Sequential optimisation of a minibinder against a GntR family regulator

The surface covered by the binder is a broad patch of helices and connecting loops on a GntR family transcriptional regulator from Zooshikella. It is chemically mixed: arginines and lysines give it positive charge, tyrosines and phenylalanines offer aromatic faces, and smaller polar residues line the loops. GntR regulators are bacterial transcription factors that typically join a DNA-binding domain to a ligand-sensing one. Structures and outcomes alike were computed, not measured.

Target sequence: MHDNNKQTAAARIFSELQQAILDGQLLPGSKINEAELATRHGCSRGPLREALQRLEGLRLIQREAHVGARVISLSDQQLTELYQVREVLEGLACRLAATLMTKQAKDELKTLLDTHRRYLEEDGQQKYYPQAGDLDFHYLLIRSSQNALLLSQLGDELYPLLQLYRRQFRDSGYQQPELAYKEHLHIAEAIMEGDGELAEMLMRKHIARARKRLKYILTT

Starting binder: MTKEEAVAEFRKLKKATYDAGLRVEETGSEKDEQELYRAIRKAKKFFRKHVEPFNVDIEYYPG

In silico complex, binder last:
């Protein structure tokens, strides 16, 4: 019972802290105050430290000798590496999805793209392209690859870093959502036609273009 | 400056980065790249000074 309660508490605290980081309640670069967090999340030091260690393993928290722990603030190098890995893995996901995507998932993809189109057309609200939740084009394709390791590597490990990075650099305001949407359409068409090689190439090029646009944001 | 005024001004600065970015996509010229950098620096400076203190949730999807 005590072991089960401790494991459950640490898992709850990990999930709550990860969400707080991704939602911006714990800002990039901010110091971690363990006493304050333990109080806020209703836990003892043991489960809290276990949760923090797991977050550090996922690179969401960084420890520096004699300075303490803080929420990660991603470097230009880490962003480049993230996009290089994304390019190859998401390309493979699209190749597999072109063969393995179910009819239901194809219908979901069509609905998702139509939803994205409508958001782009809502110019008066200045909304371009939501990325949260079930509307993420990339996540749908990764899930549709039927490759559990790709889903785990991208969804559990890389995408939290990507979301944090996007929050860290939102102050630039720079994005090209209409271009991204058009690129998404081309990828989806290749998948619908069962052309895995084309789908893979189009996804890799899409992510490489996104990486090139990020250079303007990173060079301040 | 009110929260609403700051968000509205930041949206104008975002549009300027969008427009400058389209020119870079079209031409690739050094002149257009410098204009994009300038638009981004202006948006960042404004955000940090006038928007960030309100802790507004700004949606952002760079790709």
């Amino acid at each position: 019972m005590h072991d089960n309660n401790k494991q459950t508490a640490a898992a709850r605290i990990f999930s709550e802290l990860q969400q707080a980081i991704l939602d911006g309640q714990l800002l990039p670069g901010s110091k971690i105050n363990e006493a304050e967090l333990a109080t806020r999340h209703g836990c003892s030091r043991g489960p809290l430290r276990e949760a923090l260690q797991r977050l550090e393993g996922l690179r969401l928290i960084q420890r520096e000798a004699h300075v303490g722990a803080r929420v990660i603030s991603l470097s230009d190098q880490q962003l480049t590496e993230l996009y290089q890995v994304r390019e190859v893995l998401e390309g493979l996901a699209c190749r597999l999805a072109a063969t393995l995507m179910t009819k239901q998932a194809k219908d979901e993809l069509k609905t998702l793209l139509d939803t994205h189109r409508r958001y782009l057309e809502e110019d008066g609200q200045q909304k371009y392209y939501p990325q949260a939740g079930d509307l993420d084009f990339h996540y749908l394709l990764i899930r549709s690859s039927q490759n559990a390791l790709l889903l785990s590597q991208l969804g559990d490990e890389l995408y939290p870093l990507l979301q944090l990075y996007r929050r860290q650099f939102r102050d630039s305001g720079y994005q090209q959502p209409e271009l991204a949407y058009k690129e998404h359409l081309h990828i989806a068409e290749a998948i619908m036609e069962g052309d895995g090689e084309l789908a893979e190439m189009l996804m890799r090029k899409h992510i490489a273009r996104a990486r090139k646009r990020l250079k303007y944001i990173l060079t301040t | 400056m009110t929260k609403e005024e700051a968000v509205a001004e930041f949206r104008k600065l975002k549009k300027a980065t969008y427009d400058a970015g389209l020119r870079v996509e079209e031409t690739g010229s050094e002149k257009d790249e410098q204009e994009l950098y300038r638009a981004i620096r202006k948006a960042k400076k404004f955000f940090r000074k006038h928007v960030e203190p309100f802790n507004v949730d700004i949606e952002y999807y760079p790709g």

The starting binder, a minibinder of 63 residues, had two helices and a loop-like C-terminal tail. In the second helix, its L36, Y37 and I40 lay against the target's Y216, while F47 covered the target's R170 and D171. The first helix ran past the target's loop at G173 to Q176, and the tail reached the target's R166. Each variant below was compared with the best design so far, called the reference.

Within the binder, the E25Y and A43H mutations together were predicted to decrease affinity for the target greatly, so the reference stood. E25, in the first helix, had paired its negative charge with the target's R213 and lain against L179. A43, in the second helix, only grazed D171 and S172. The model no longer placed the double variant with confidence. Replacing an acid near a basic residue with a bulky neutral ring may have contributed, but the pair leaves each share unknown.

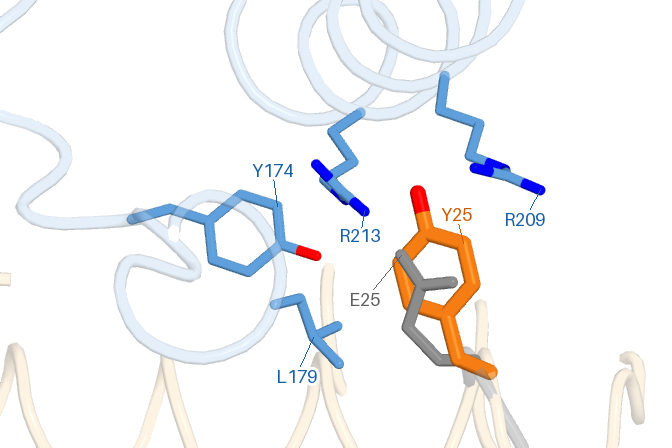
Close-up of E25Y laid onto the earlier design's pose, with the old side chain in gray, the new one in orange and the target's Y174, L179, R209 and R213 in blue. Dashes in these pictures mark polar contacts in a single prediction; the text follows the consensus of the predictions, so the two can differ.

G63W, applied to the reference, yielded a binder predicted to be about equivalent, and it was not carried forward. G63 is the last residue of the tail and had made only slight contact with the target's R86, R166 and A210. The much larger tryptophan made equally slight contact with D134 and R166. Its added surface apparently found little to cover.

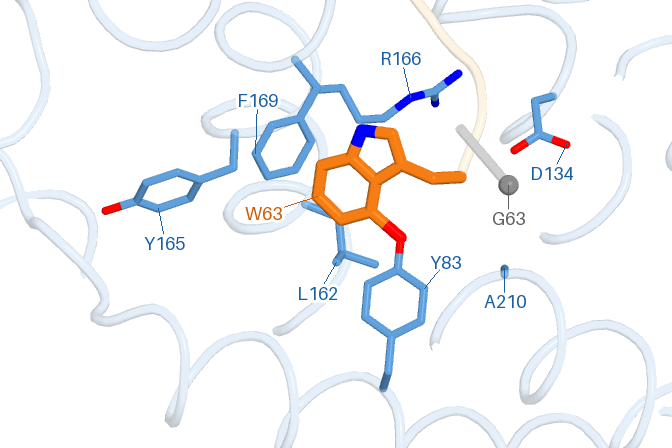
Close-up of G63W with the target's Y83, D134, L162, Y165, R166, F169 and A210.

From what the model says, E25W likely diminished binding severely, and the reference was kept. This mutation stood alone, so the loss belongs to position 25. The glutamate's salt bridge with the target's R213 and its contact with L179 gave way to an uncertain placement. Tryptophan is large and uncharged, a poor substitute for an acid beside an arginine, which is the likeliest reason.

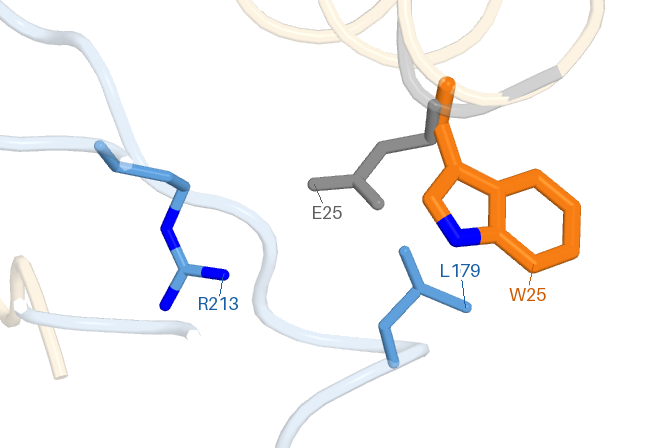
Close-up of E25W with the target's L179 and R213.

As far as predicted binding to the target goes, R41Y with I58M was strongly detrimental, and neither mutation was retained. R41, in the second helix, had rested on the target's T220; I58, in the tail, had only brushed R170. Neither new side chain could be assigned a reliable contact. These modest original contacts do not explain so large a loss, nor can it be divided between the two.

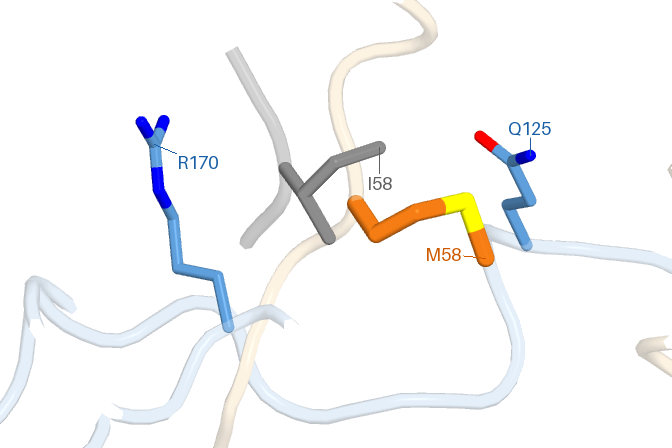
Close-up of I58M with the target's Q125 and R170.

The variant carrying R11T and K44Y was dropped, as it was predicted to bind the target far worse. R11, in the first helix, had lain against the target's Q126. K44, in the second, had covered D171 and S172 while its side chain hydrogen-bonded to the backbone of I217. The complex lost its confident placement. Tyrosine lacks lysine's positive charge, which may matter beside D171, though R11T may share the blame.

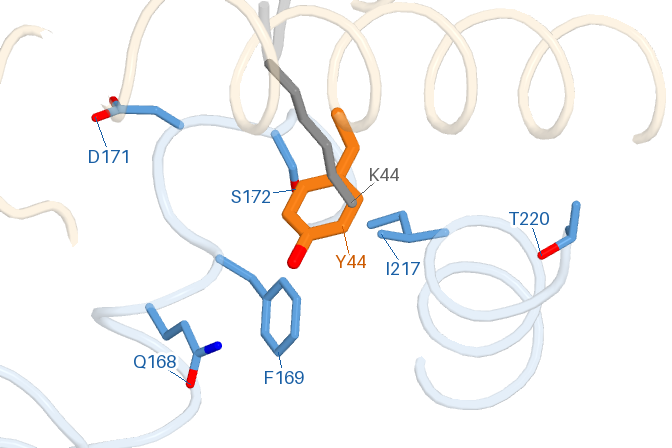
Close-up of K44Y with the target's Q168, F169, D171, S172, I217 and T220.

Computationally, the binder carrying E33W and A43N bound far less favorably than the reference, which remained in place. E33, at the start of the second helix, had formed a salt bridge with the target's K215 and both a hydrogen bond and a packing contact with Y216. A43 was still a marginal contact. No dependable arrangement replaced these. Tryptophan cannot supply the glutamate's charge, a plausible cause that the accompanying A43N prevents from being isolated.

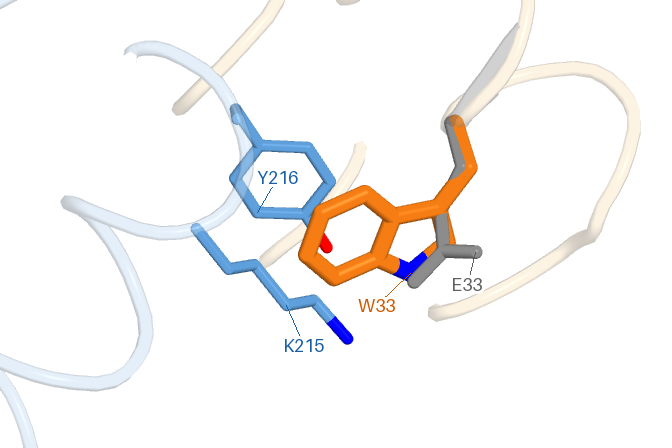
Close-up of E33W laid onto the earlier design's pose, with the target's K215 and Y216.

Within the binder, the K14E and P62L mutations together were predicted to increase affinity for the target, and both were carried into the new reference. Position 14, in the first helix, touched the target's G173 before and after. In the tail, P62 had lain against R166, whereas L62 reached F169 and L214. Leucine's flexible, greasy side chain probably suits those nonpolar neighbors, but the gain cannot be assigned to either mutation alone.

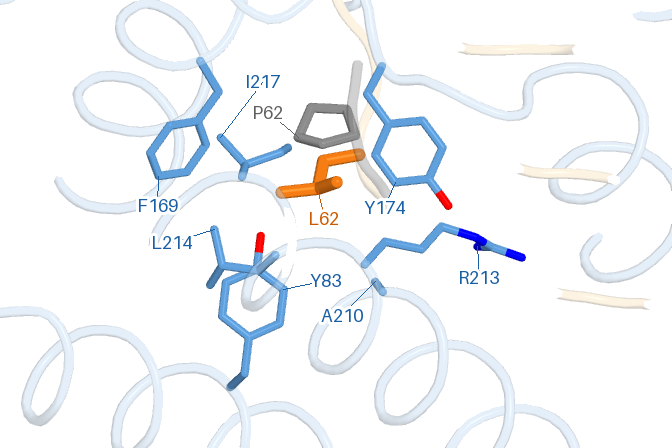
Close-up of P62L with the target's Y83, F169, Y174, A210, R213, L214 and I217.

A43T, applied to the reference, yielded a binder predicted to be tighter, and it was carried forward. Alanine had barely met the target's D171 and S172 from the second helix; threonine settled firmly against S172. The slightly larger side chain probably fills space that alanine left open. Elsewhere, E14 gained a hydrogen bond to the target's Q175, while F10 lost its firm contact with D171.

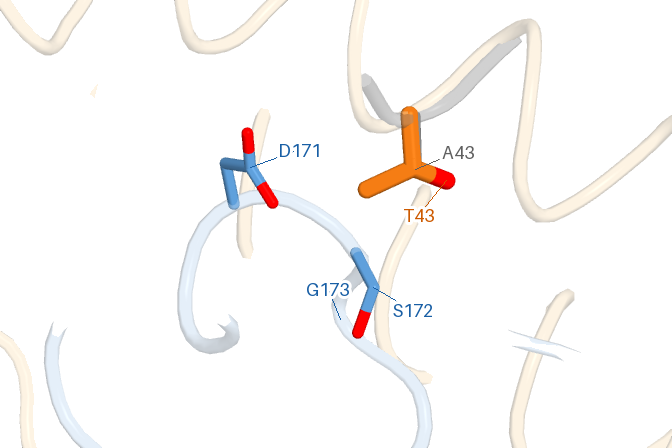
Close-up of A43T with the target's D171, S172 and G173.

From what the model says, F10L likely diminished binding by a large margin, and the reference was unchanged. F10, in the first helix, had only weak contacts with the target's R170, D171 and G173, and L10 had no steady contact at all. Nearby, the binder's Y18 lost its backbone hydrogen bond to Q176. Leucine is smaller and not aromatic, but the few direct contacts lost do not account for the size of the drop.

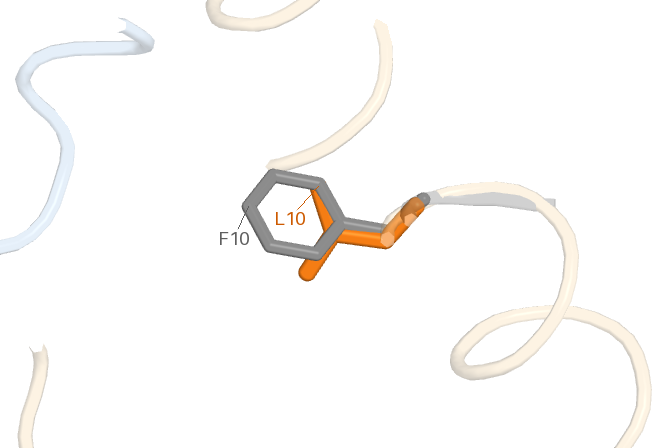
Close-up of F10L with the old binder laid onto the new pose and no target residue close enough to be drawn.

As far as predicted binding goes, G21H with F47Y was strongly detrimental, and both were discarded. H21, in the first helix, gained contacts with the target's R213 and Y216. Y47, in the second, kept phenylalanine's contacts with R170 and D171 and added a hydrogen bond to R170. Yet the whole pose shifted, and E14 lost its hydrogen bond to Q175. The bulk of histidine in place of glycine may have forced the shift, although F47Y was not tested separately.

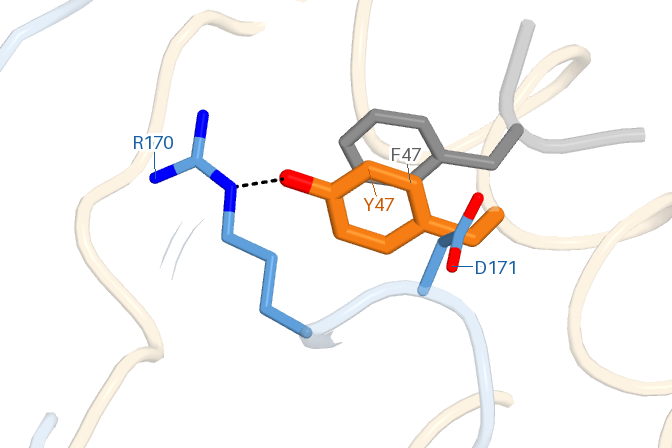
Close-up of F47Y with the target's R170 and D171.

The variant carrying E14V and F47R was dropped, as it was predicted to bind the target far worse. E14 had touched the target's G173 and hydrogen-bonded to Q175; F47 had covered R170 and D171. Both contacts became unreliable. Valine cannot make the glutamate's hydrogen bond, and arginine brings positive charge toward R170, so either mutation could have done harm.

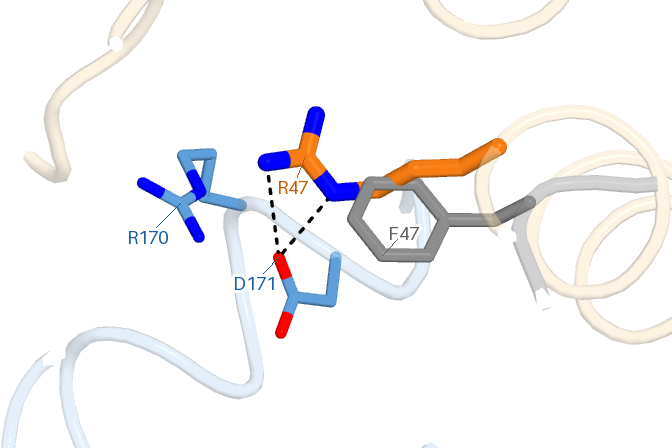
Close-up of F47R with the target's R170 and D171.

Computationally, the binder carrying E33S and R48L bound far less favorably than the reference, which was retained. In the second helix, E33 had hydrogen-bonded to and packed on the target's Y216, and R48 had formed a salt bridge with D171. The model offered no trustworthy pose for the variant. Leucine is uncharged and cannot pair with D171, a likely contributor, but the effects of the two mutations remain entangled.

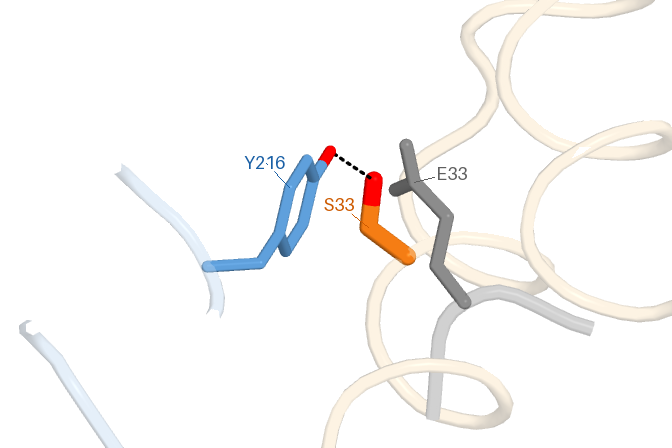
Close-up of E33S with the target's Y216.

Within the binder, the E14D and Y37W mutations together were predicted to decrease affinity for the target greatly, so neither was kept. E14 had contacted the target's G173 and Q175 from the first helix; Y37, in the second, had lain across Y216, T219 and T220. Confidence in the placement collapsed. Aspartate keeps the charge but is shorter, and tryptophan is larger than tyrosine; either change in size might be responsible.

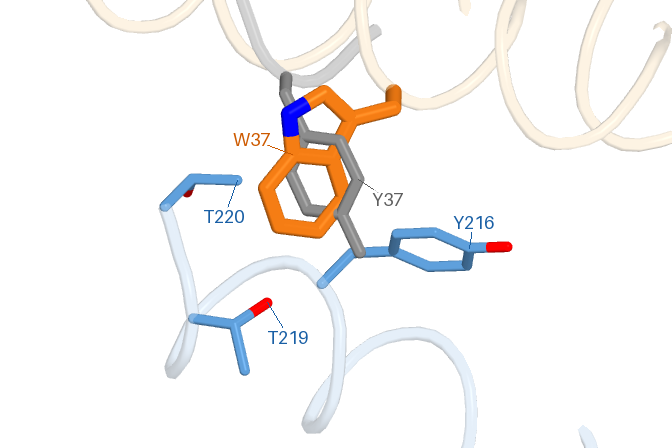
Close-up of Y37W with the target's Y216, T219 and T220.

L36I with N55D, applied to the reference, yielded a binder predicted to be about equivalent, and the reference stayed as it was. I36, in the second helix, kept leucine's contacts with the target's Y174 and Y216, as expected from two nonpolar side chains of equal size. In the tail, D55 formed a salt bridge with R167 where N55 had only grazed it. That added pairing brought no overall gain.

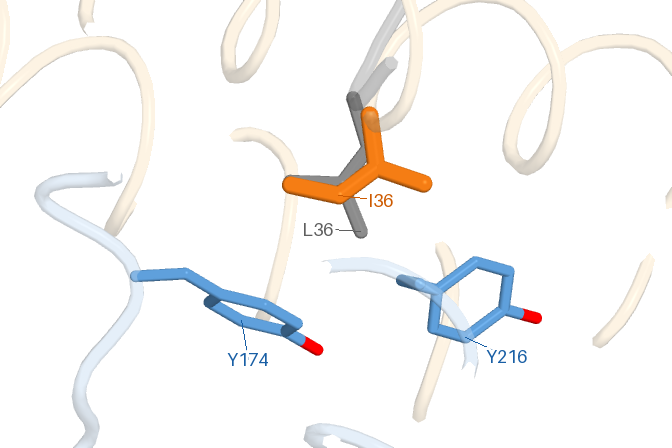
Close-up of L36I with the target's Y174 and Y216.

From what the model says, F47L likely diminished binding severely, and it was not adopted. Here position 47 was changed alone. Phenylalanine had covered the target's R170 and D171 from the second helix; with leucine, no contact could be assigned confidently. Leucine is nonpolar too, so greasiness alone seems insufficient, and the loss of the broad aromatic ring is the probable reason.

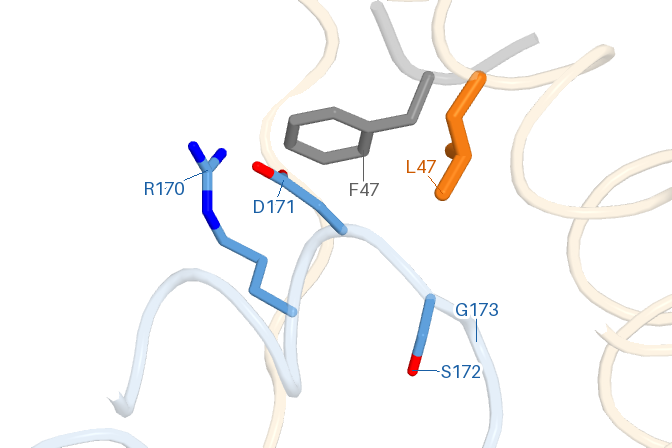
Close-up of F47L with the target's R170, D171, S172 and G173.

As far as predicted binding goes, R11N with K44L was strongly detrimental, and the reference survived intact. R11 had made light contact with the target's Q125 and Q126. K44 had packed on D171 and S172, and its side chain had hydrogen-bonded to T220 and to the backbone of I217. The variant had no reliable pose. Leucine can neither form those hydrogen bonds nor carry charge, a likely cause, though R11N cannot be excluded.

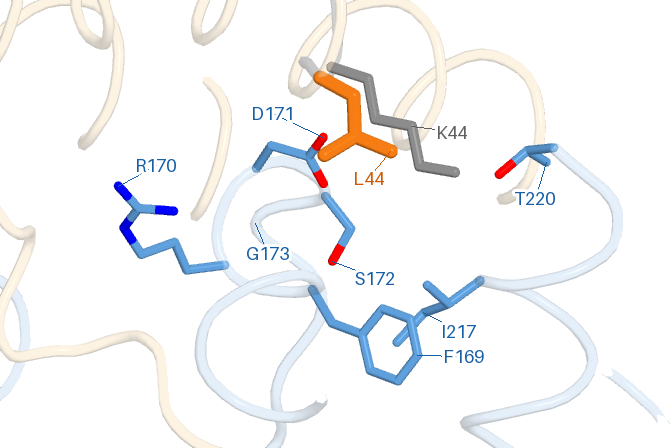
Close-up of K44L laid onto the earlier design's pose, with the target's F169, R170, D171, S172, G173, I217 and T220.

The variant carrying Y18G and E25D was kept, as it was predicted to bind the target better, and both mutations entered the reference. This happened despite visible losses in the first helix. Y18 had packed on the target's Q176, P177 and E178, whereas G18 barely met the loop; D25 no longer paired with R213. In the tail, L62 gained contact with Y83. The contacts do not explain the improvement, and the two mutations were not separated.

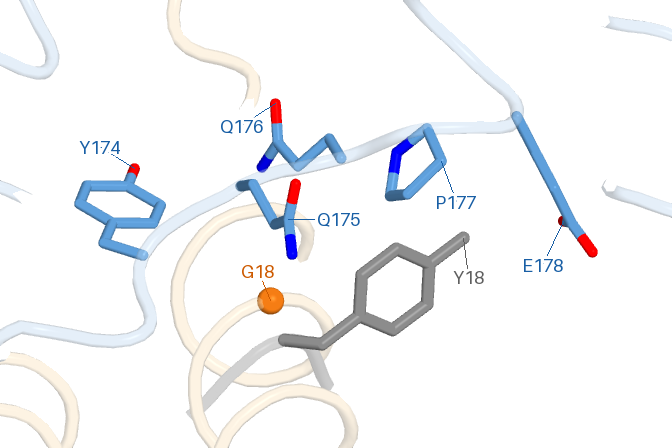
Close-up of Y18G with the target's Y174, Q175, Q176, P177 and E178.

Computationally, the binder carrying Y60F and Y61H bound more favorably than the reference, and both tail mutations were accepted. Y60 had hydrogen-bonded to the backbone of the target's Y174; F60 gave that up but spread over R166, F169, R170, G173, Y174, Q175 and I217. H61 kept its backbone hydrogen bond to Q175 and exchanged contacts with A180, H184 and H206 for one with Y128. The wider nonpolar contact of F60 may explain the gain, but Y61H came with it.

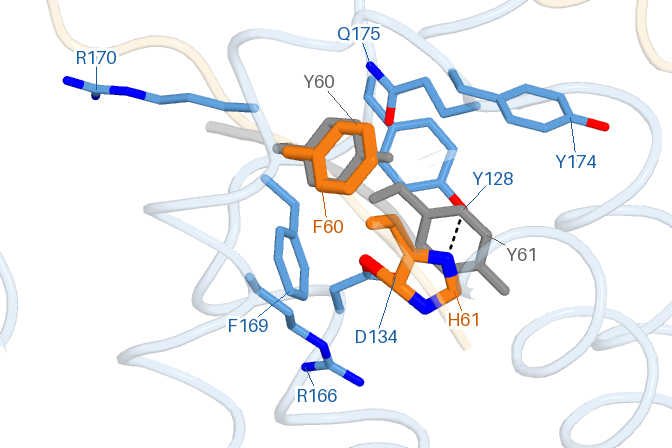
Close-up of Y60F and Y61H with the target's Y128, D134, R166, F169, R170, Y174 and Q175.

This last variant was the best overall, predicted to be far better than the starting binder. It carries K14E, Y18G, E25D, A43T, Y60F, Y61H and P62L.

Final binder: MTKEEAVAEFRKLEKATGDAGLRVDETGSEKDEQELYRAIRKTKKFFRKHVEPFNVDIEFHLG

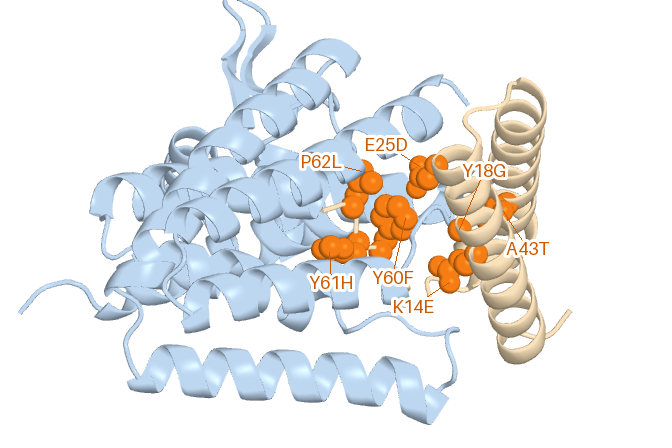
The whole final complex, with the target in pale blue, the binder in pale orange and the side chains that differ from the start as orange spheres.

Taken together, the predictions favor a binder whose second helix supplies most of the anchoring. Nonpolar side chains at 36 and 40 suit the target's Y174 and Y216, and leucine or isoleucine seems to serve at 36. Position 47 calls for phenylalanine over R170 and D171: leucine alone was far worse, while tyrosine and arginine failed only in company. Threonine at 43 is the clearest small gain in fit, against S172. Lysine at 44 and arginine at 48 match the negative charge of D171, and E33 and Y37 are best left alone near Y216, though the losses at these four positions came from paired mutations.

In the first helix, an acid at 25 is favored near the target's basic R213 and K212, and large aromatic residues there should be avoided. F10 should stay, even though its contacts do not show why. Glutamate at 14 can reach Q175, while glycine at 18 is tolerated at least alongside D25. In the tail, phenylalanine at 60 and leucine at 62 give the target's mixed aromatic and aliphatic surface broad nonpolar cover, with the doubt that each arrived with a partner. Added bulk at 63 offers no evident benefit.